# Changes to an antibody against a bacterial molybdopterin synthase sulfur carrier subunit

Target sequence: MAVTVYIPTPFRRATGNRDRVTVAADDVGSLLDTLEQSYATLRGLVRNEHGEVHHHVNIFVNSEGIDALQGLKTPLQDGDEVTIIPALAGGGP

Starting antibody Fv, numbered sequentially along each chain: VH: EVQLQQSGPELVQPGASVKISCKTSGYTFTLLNMHWVKQSHGKSLEWIGGINPANGRTSYKQSFKDKATLTVDKSSSTAYMELNSLTSEDSAVYYCATSFLDYWGQGTLVTVSA VL: DILLTQSPAILSVSPGERVSFSCRASQSAKNLFHWFQQRINGSPRLLIEYIAFLESGIPSRFSGSGSGTDFTLTINSVESEDIADYYCQQDKGGKYTFGSGTKLEIK

All structures and binding changes described here came from computational prediction, not from experiment.

## Step 1: heavy-chain F100S, light-chain E49W and F53V

Together, these changes were predicted to diminish binding greatly. In the starting template, heavy-chain F100 lay against target Y6 and E81, and light-chain F53 against target P10, P86 and L88. Light-chain E49 hydrogen-bonded to target Y6 and T9 and formed a salt bridge with R12. The variant could not be placed reliably, so its contacts were unknown. Losing aromatic surface and a charge pair was plausibly costly, but no single change could be blamed.

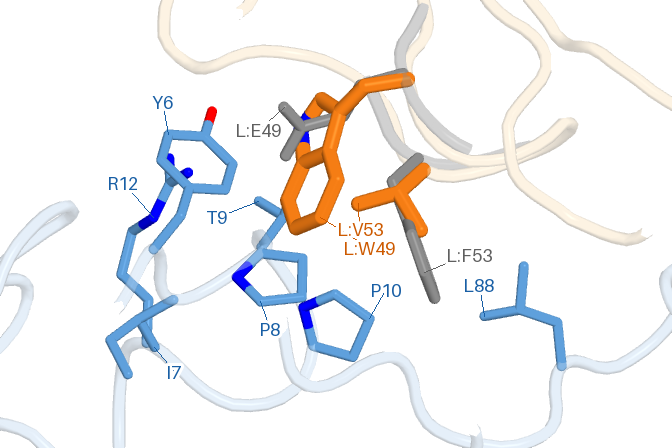
Light-chain E49W and F53V, overlaid on the earlier pose near target Y6, P10, R12 and L88, with old side chains gray, new ones orange and target residues blue. These views use one predicted model apiece and draw its polar contacts as dashes; the description keeps to bonds found in a majority of the models.

## Step 2: heavy-chain N33R and A54L, light-chain Y50F

This combination was expected to enhance affinity greatly, and it became the template. In CDR-H1, R33 kept the asparagine's packing and backbone hydrogen bond with target E81, while also reaching target N62. In CDR-H2, L54 rested on target D78, whereas alanine had only grazed G79. Light-chain F50 occupied the same patch as the tyrosine, on target Y6, P8, T83 and I85. Heavy-chain Y103 also gained a hydrogen bond to target D19. This step alone could not apportion the credit.

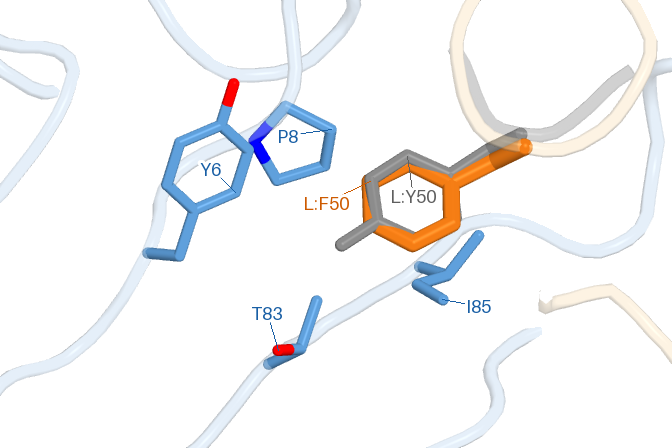
Light-chain Y50F beside target Y6, P8, T83 and I85.

## Step 3: heavy-chain R33K, light-chain E49H and K92L

The resulting variant was predicted to bind much more weakly. Heavy-chain K33 still reached target N62 and packed on E81, but lost the backbone hydrogen bond to E81. Light-chain H49 retained only packing on target Y6, giving up the glutamate's hydrogen bonds and its salt bridge to R12. Light-chain position 92 stayed marginal with either side chain. The lost polar network was a likely cause, though it was not isolated.

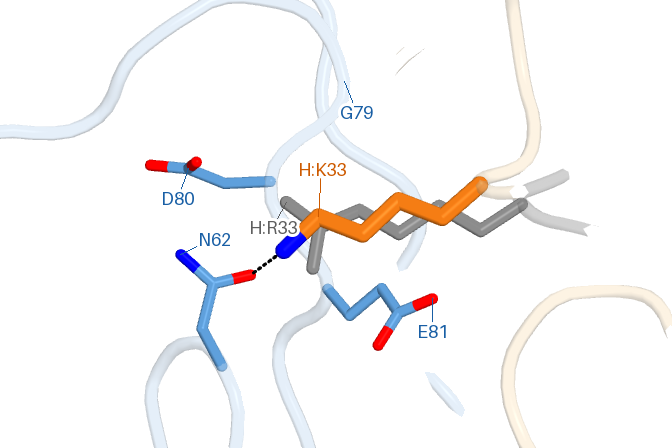
Heavy-chain R33K with target N62, G79, D80 and E81.

## Step 4: heavy-chain L31H

Predicted binding was essentially unchanged, so the template kept leucine. Histidine preserved this CDR-H1 position's backbone hydrogen bond to target T4 and added packing and a hydrogen bond with T22. A new hydrogen bond often just replaces one made with water, which may explain why it brought no benefit.

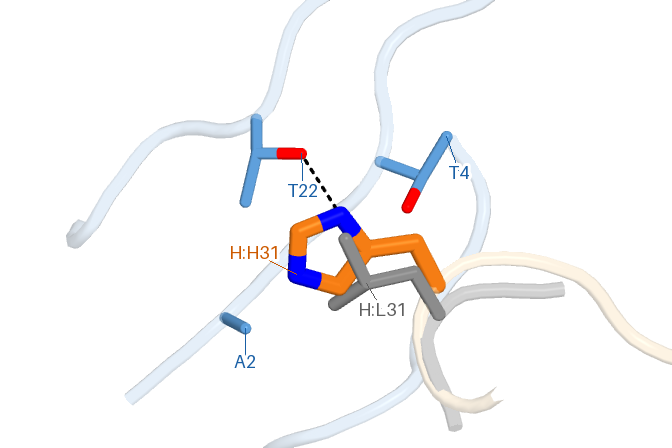
Heavy-chain L31H near target A2, T4 and T22.

## Step 5: light-chain I51A

Trimming this CDR-L2 side chain was expected to reduce affinity. Neither residue touched the target consistently, so direct contacts did not explain the result. Elsewhere, light-chain E49 lost its packing on target P8, and heavy-chain R57 gained a hydrogen bond to target Q77. Isoleucine may have helped shape the loop for its neighbors, and it was retained.

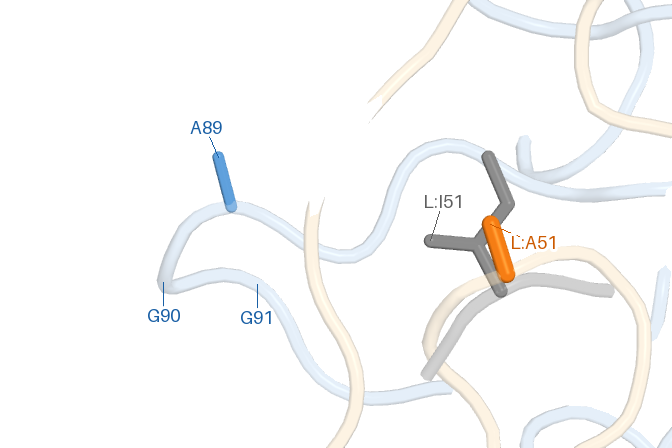
Light-chain I51A near target A89, G90 and G91.

## Step 6: light-chain L32V

A large drop in binding was predicted for this small change in CDR-L1. Leucine had spanned target F60 and S63, but the shorter valine reached only F60. The adjacent light-chain N31 also lost its hydrogen bond to target N58 and its packing on I85. Valine branches closer to the backbone, so it probably both filled the site less well and disturbed the loop.

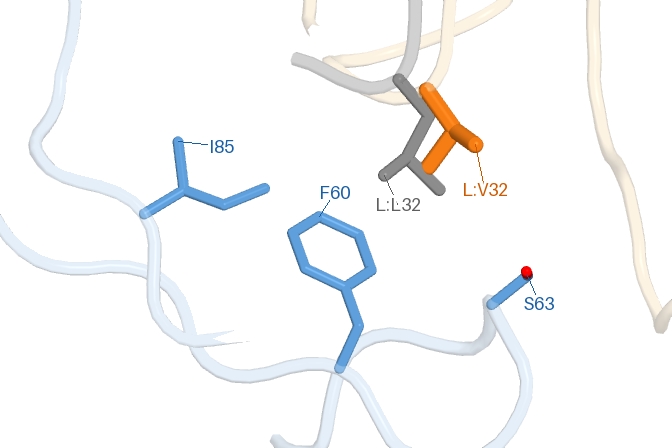
Light-chain L32V with target F60, S63 and I85.

## Step 7: light-chain I51R, F53I and Y96E

With these changes, the antibody was predicted to bind far more weakly. Light-chain R51 found a hydrogen bond to the backbone of target G90, but I53 touched only target P10, where phenylalanine had also covered P86. Light-chain position 96 made no lasting target contact before or after. The bond from light-chain N31 to target N58 disappeared too. Reduced coverage of the prolines may have mattered, as may indirect effects of the new charges.

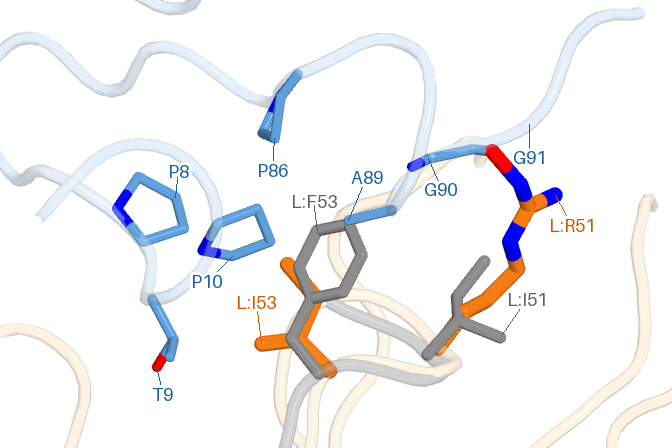
Light-chain F53I and I51R near target P10, P86 and G90.

## Step 8: light-chain F50S

Serine at this CDR-L2 position was expected to reduce affinity sharply. Phenylalanine had packed against target Y6, P8, T83 and I85, and no dependable pose emerged without it. Because this change came alone, it pointed to the ring as an anchor: a small polar side chain would leave that largely nonpolar patch uncovered.

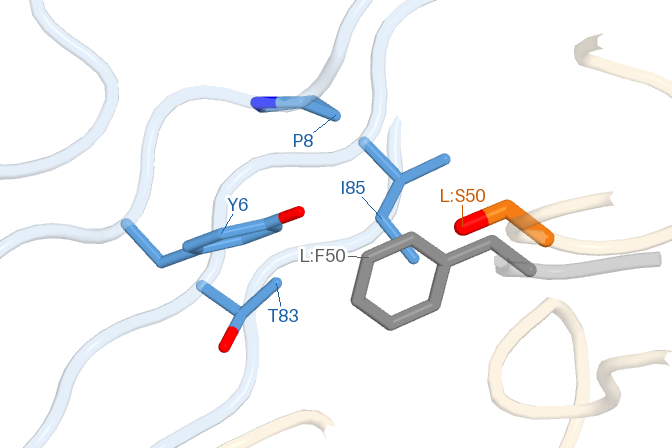
Light-chain F50S facing target Y6, P8, T83 and I85.

## Step 9: heavy-chain L32M

Methionine was predicted to boost binding and was carried into the template. Like leucine, it packed against target R20 from CDR-H1. Its flexible, unbranched chain may have fitted better along the arginine's hydrocarbon stem. The only new contact was a backbone hydrogen bond from light-chain L54 to target T9, so the contacts left the cause uncertain.

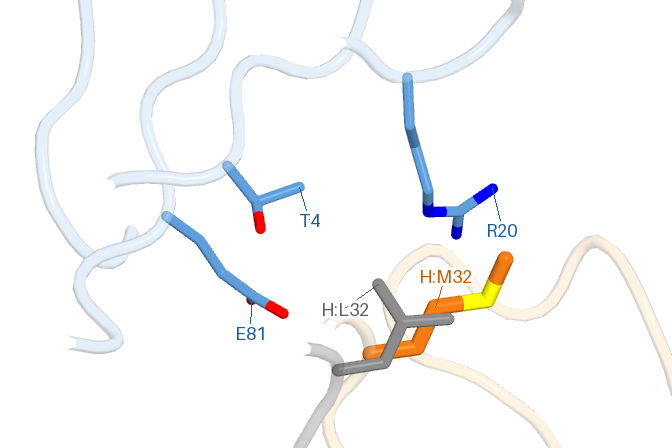
Heavy-chain L32M among target T4, R20 and E81.

## Step 10: heavy-chain S99D, light-chain L54Y and G94A

This set was predicted to diminish binding severely. In CDR-H3, S99 had hydrogen-bonded to target E81. Aspartate kept the backbone bond to target R20 but put a negative charge beside E81. Light-chain Y54 lost the backbone bond to target T9, while light-chain position 94 still only brushed target N62 and S63. Charge repulsion was a reasonable suspect, although the other changes could have contributed.

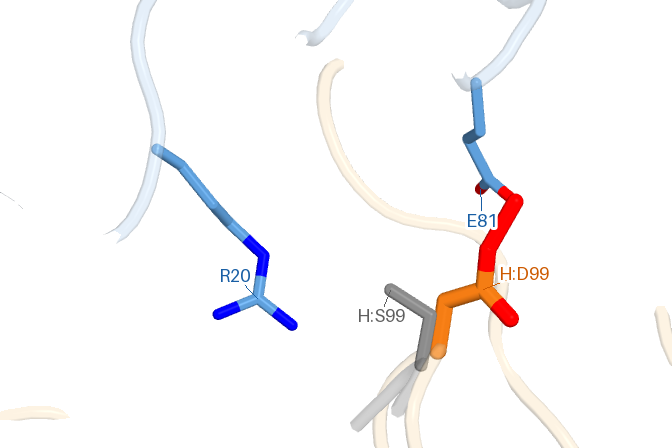
Heavy-chain S99D with target R20 and E81.

## Step 11: light-chain S56Y

Affinity was expected to stay about level, and serine remained in the template. At this end of CDR-L2, serine had made only glancing contact with target T9 and R12, and tyrosine merely skimmed T9. The ring apparently found no surface to settle on.

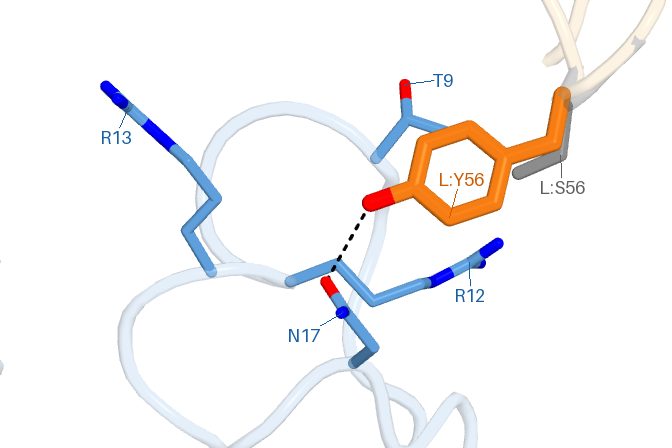
Light-chain S56Y near target T9, R12, R13 and N17.

## Step 12: light-chain L54F

The phenylalanine variant was predicted to bind more weakly. Both residues made the same backbone hydrogen bond to target T9, so the contacts offered no explanation. An aromatic ring may have fitted less comfortably within CDR-L2 itself, and leucine was kept.

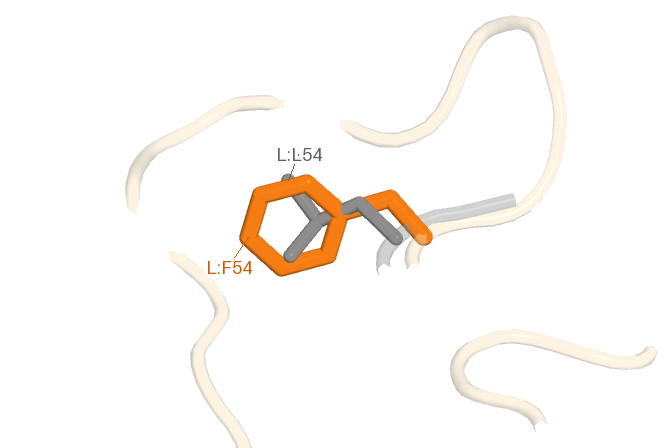
Light-chain L54F, with no target residue close enough to be drawn.

## Step 13: heavy-chain R33G, light-chain F53M and S56R

A steep loss of affinity was expected from this combination. Heavy-chain G33 retained the backbone bond to target E81, but lost arginine's packing there and its hydrogen bonds to target N62 and G79. Light-chain M53 still covered target P10 and P86, exchanging L88 for P8. Light-chain R56 placed a positive charge near target R12. Both the missing side chain and the repulsion looked unfavorable, but their effects could not be separated.

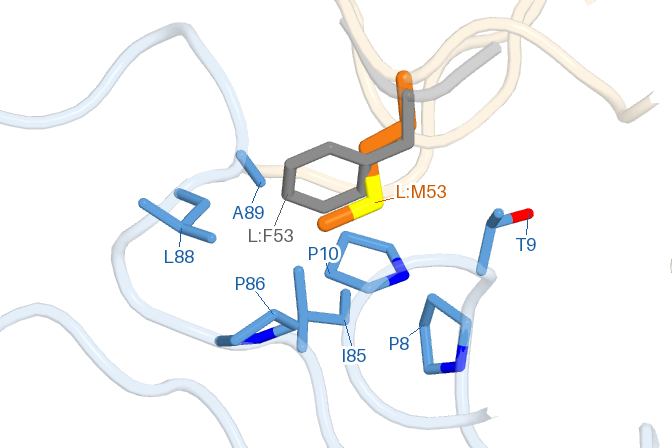
Light-chain F53M with target P8, P10, P86 and L88.

## Step 14: light-chain F50Y

Restoring the original tyrosine was predicted to diminish binding, so phenylalanine stayed. Either ring packed on target Y6, P8, T83 and I85, but tyrosine's hydroxyl made no hydrogen bond to the target. Taking a polar group out of water without giving it a partner is usually costly. This reversal suggested that Y50F had supplied part of the gain in step 2.

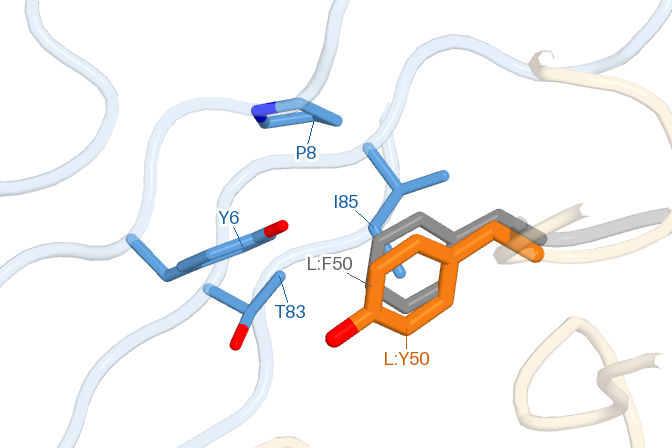
Light-chain F50Y against target Y6, P8, T83 and I85.

## Step 15: light-chain N31Q

Lengthening this CDR-L1 amide was expected to enhance affinity, and the template took it on. Glutamine preserved the hydrogen bond to target N58 and the packing on I85, while adding a hydrogen bond to the backbone of P86. The extra methylene probably gave it the reach to serve both partners. Light-chain A52 also began packing on target L88, although CDR-L3 traded its backbone bonds to target S63 for a side-chain bond.

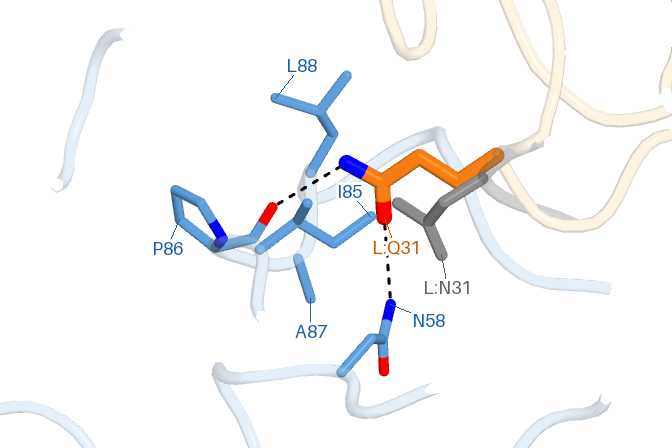
Light-chain N31Q with target N58, I85, P86 and L88.

## Step 16: heavy-chain D102N

The variant was predicted to bind about as tightly as the template, which kept aspartate. In CDR-H3, D102 formed a salt bridge with target R20 but also sat near the like-charged target D19. Neutral asparagine hydrogen-bonded to both. Relief of the repulsion seemed to offset the loss of the salt bridge.

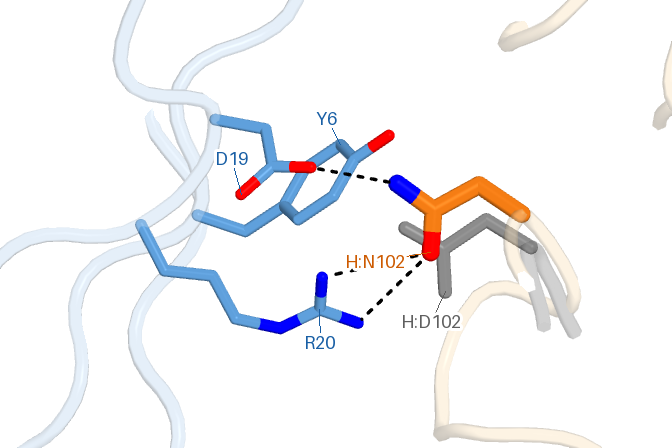
Heavy-chain D102N near target Y6, D19 and R20.

## The best design and what this target wants

The best design came from step 15 and was predicted to bind much more tightly than the starting antibody. It carried heavy-chain L32M, N33R and A54L, with light-chain N31Q and Y50F.

Final sequence: VH: EVQLQQSGPELVQPGASVKISCKTSGYTFTLMRMHWVKQSHGKSLEWIGGINPLNGRTSYKQSFKDKATLTVDKSSSTAYMELNSLTSEDSAVYYCATSFLDYWGQGTLVTVSA VL: DILLTQSPAILSVSPGERVSFSCRASQSAKQLFHWFQQRINGSPRLLIEFIAFLESGIPSRFSGSGSGTDFTLTINSVESEDIADYYCQQDKGGKYTFGSGTKLEIK

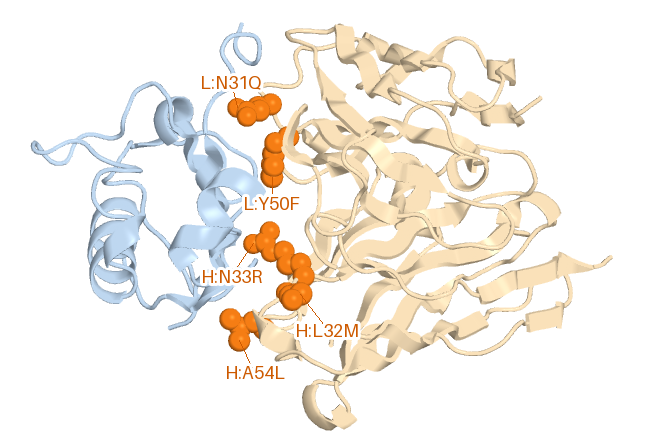
The whole final complex, with the target pale blue, the antibody pale orange and side chains that differ from the start as orange spheres.

The predictions favored well-fitted nonpolar side chains on the light chain. The clearest cases were light-chain F50 on target Y6, P8, T83 and I85, and light-chain L32 on target F60 and S63. Light-chain I51 and L54 were also preferred, perhaps for loop shape. Light-chain F53 covered the target's P10 and P86, and heavy-chain F100 covered target Y6 and E81, though neither was changed alone.

Side chains with reach were favored at light-chain Q31, bridging target N58 and P86, and at heavy-chain M32, along target R20. Results from combined changes also supported light-chain E49 opposite target R12, and heavy-chain R33 and S99 around target E81. Heavy-chain L54, on target D78, arrived in a favorable combination but was never tested separately. Heavy-chain positions 31 and 102 and light-chain position 56 each tolerated an alternative.

The predictions argued against shrinking light-chain positions 32, 50 or 51, adding a hydroxyl to the light-chain F50 ring, or enlarging light-chain L54 to an aromatic residue. More tentatively, they disfavored an acid beside target E81 or a base beside target R12.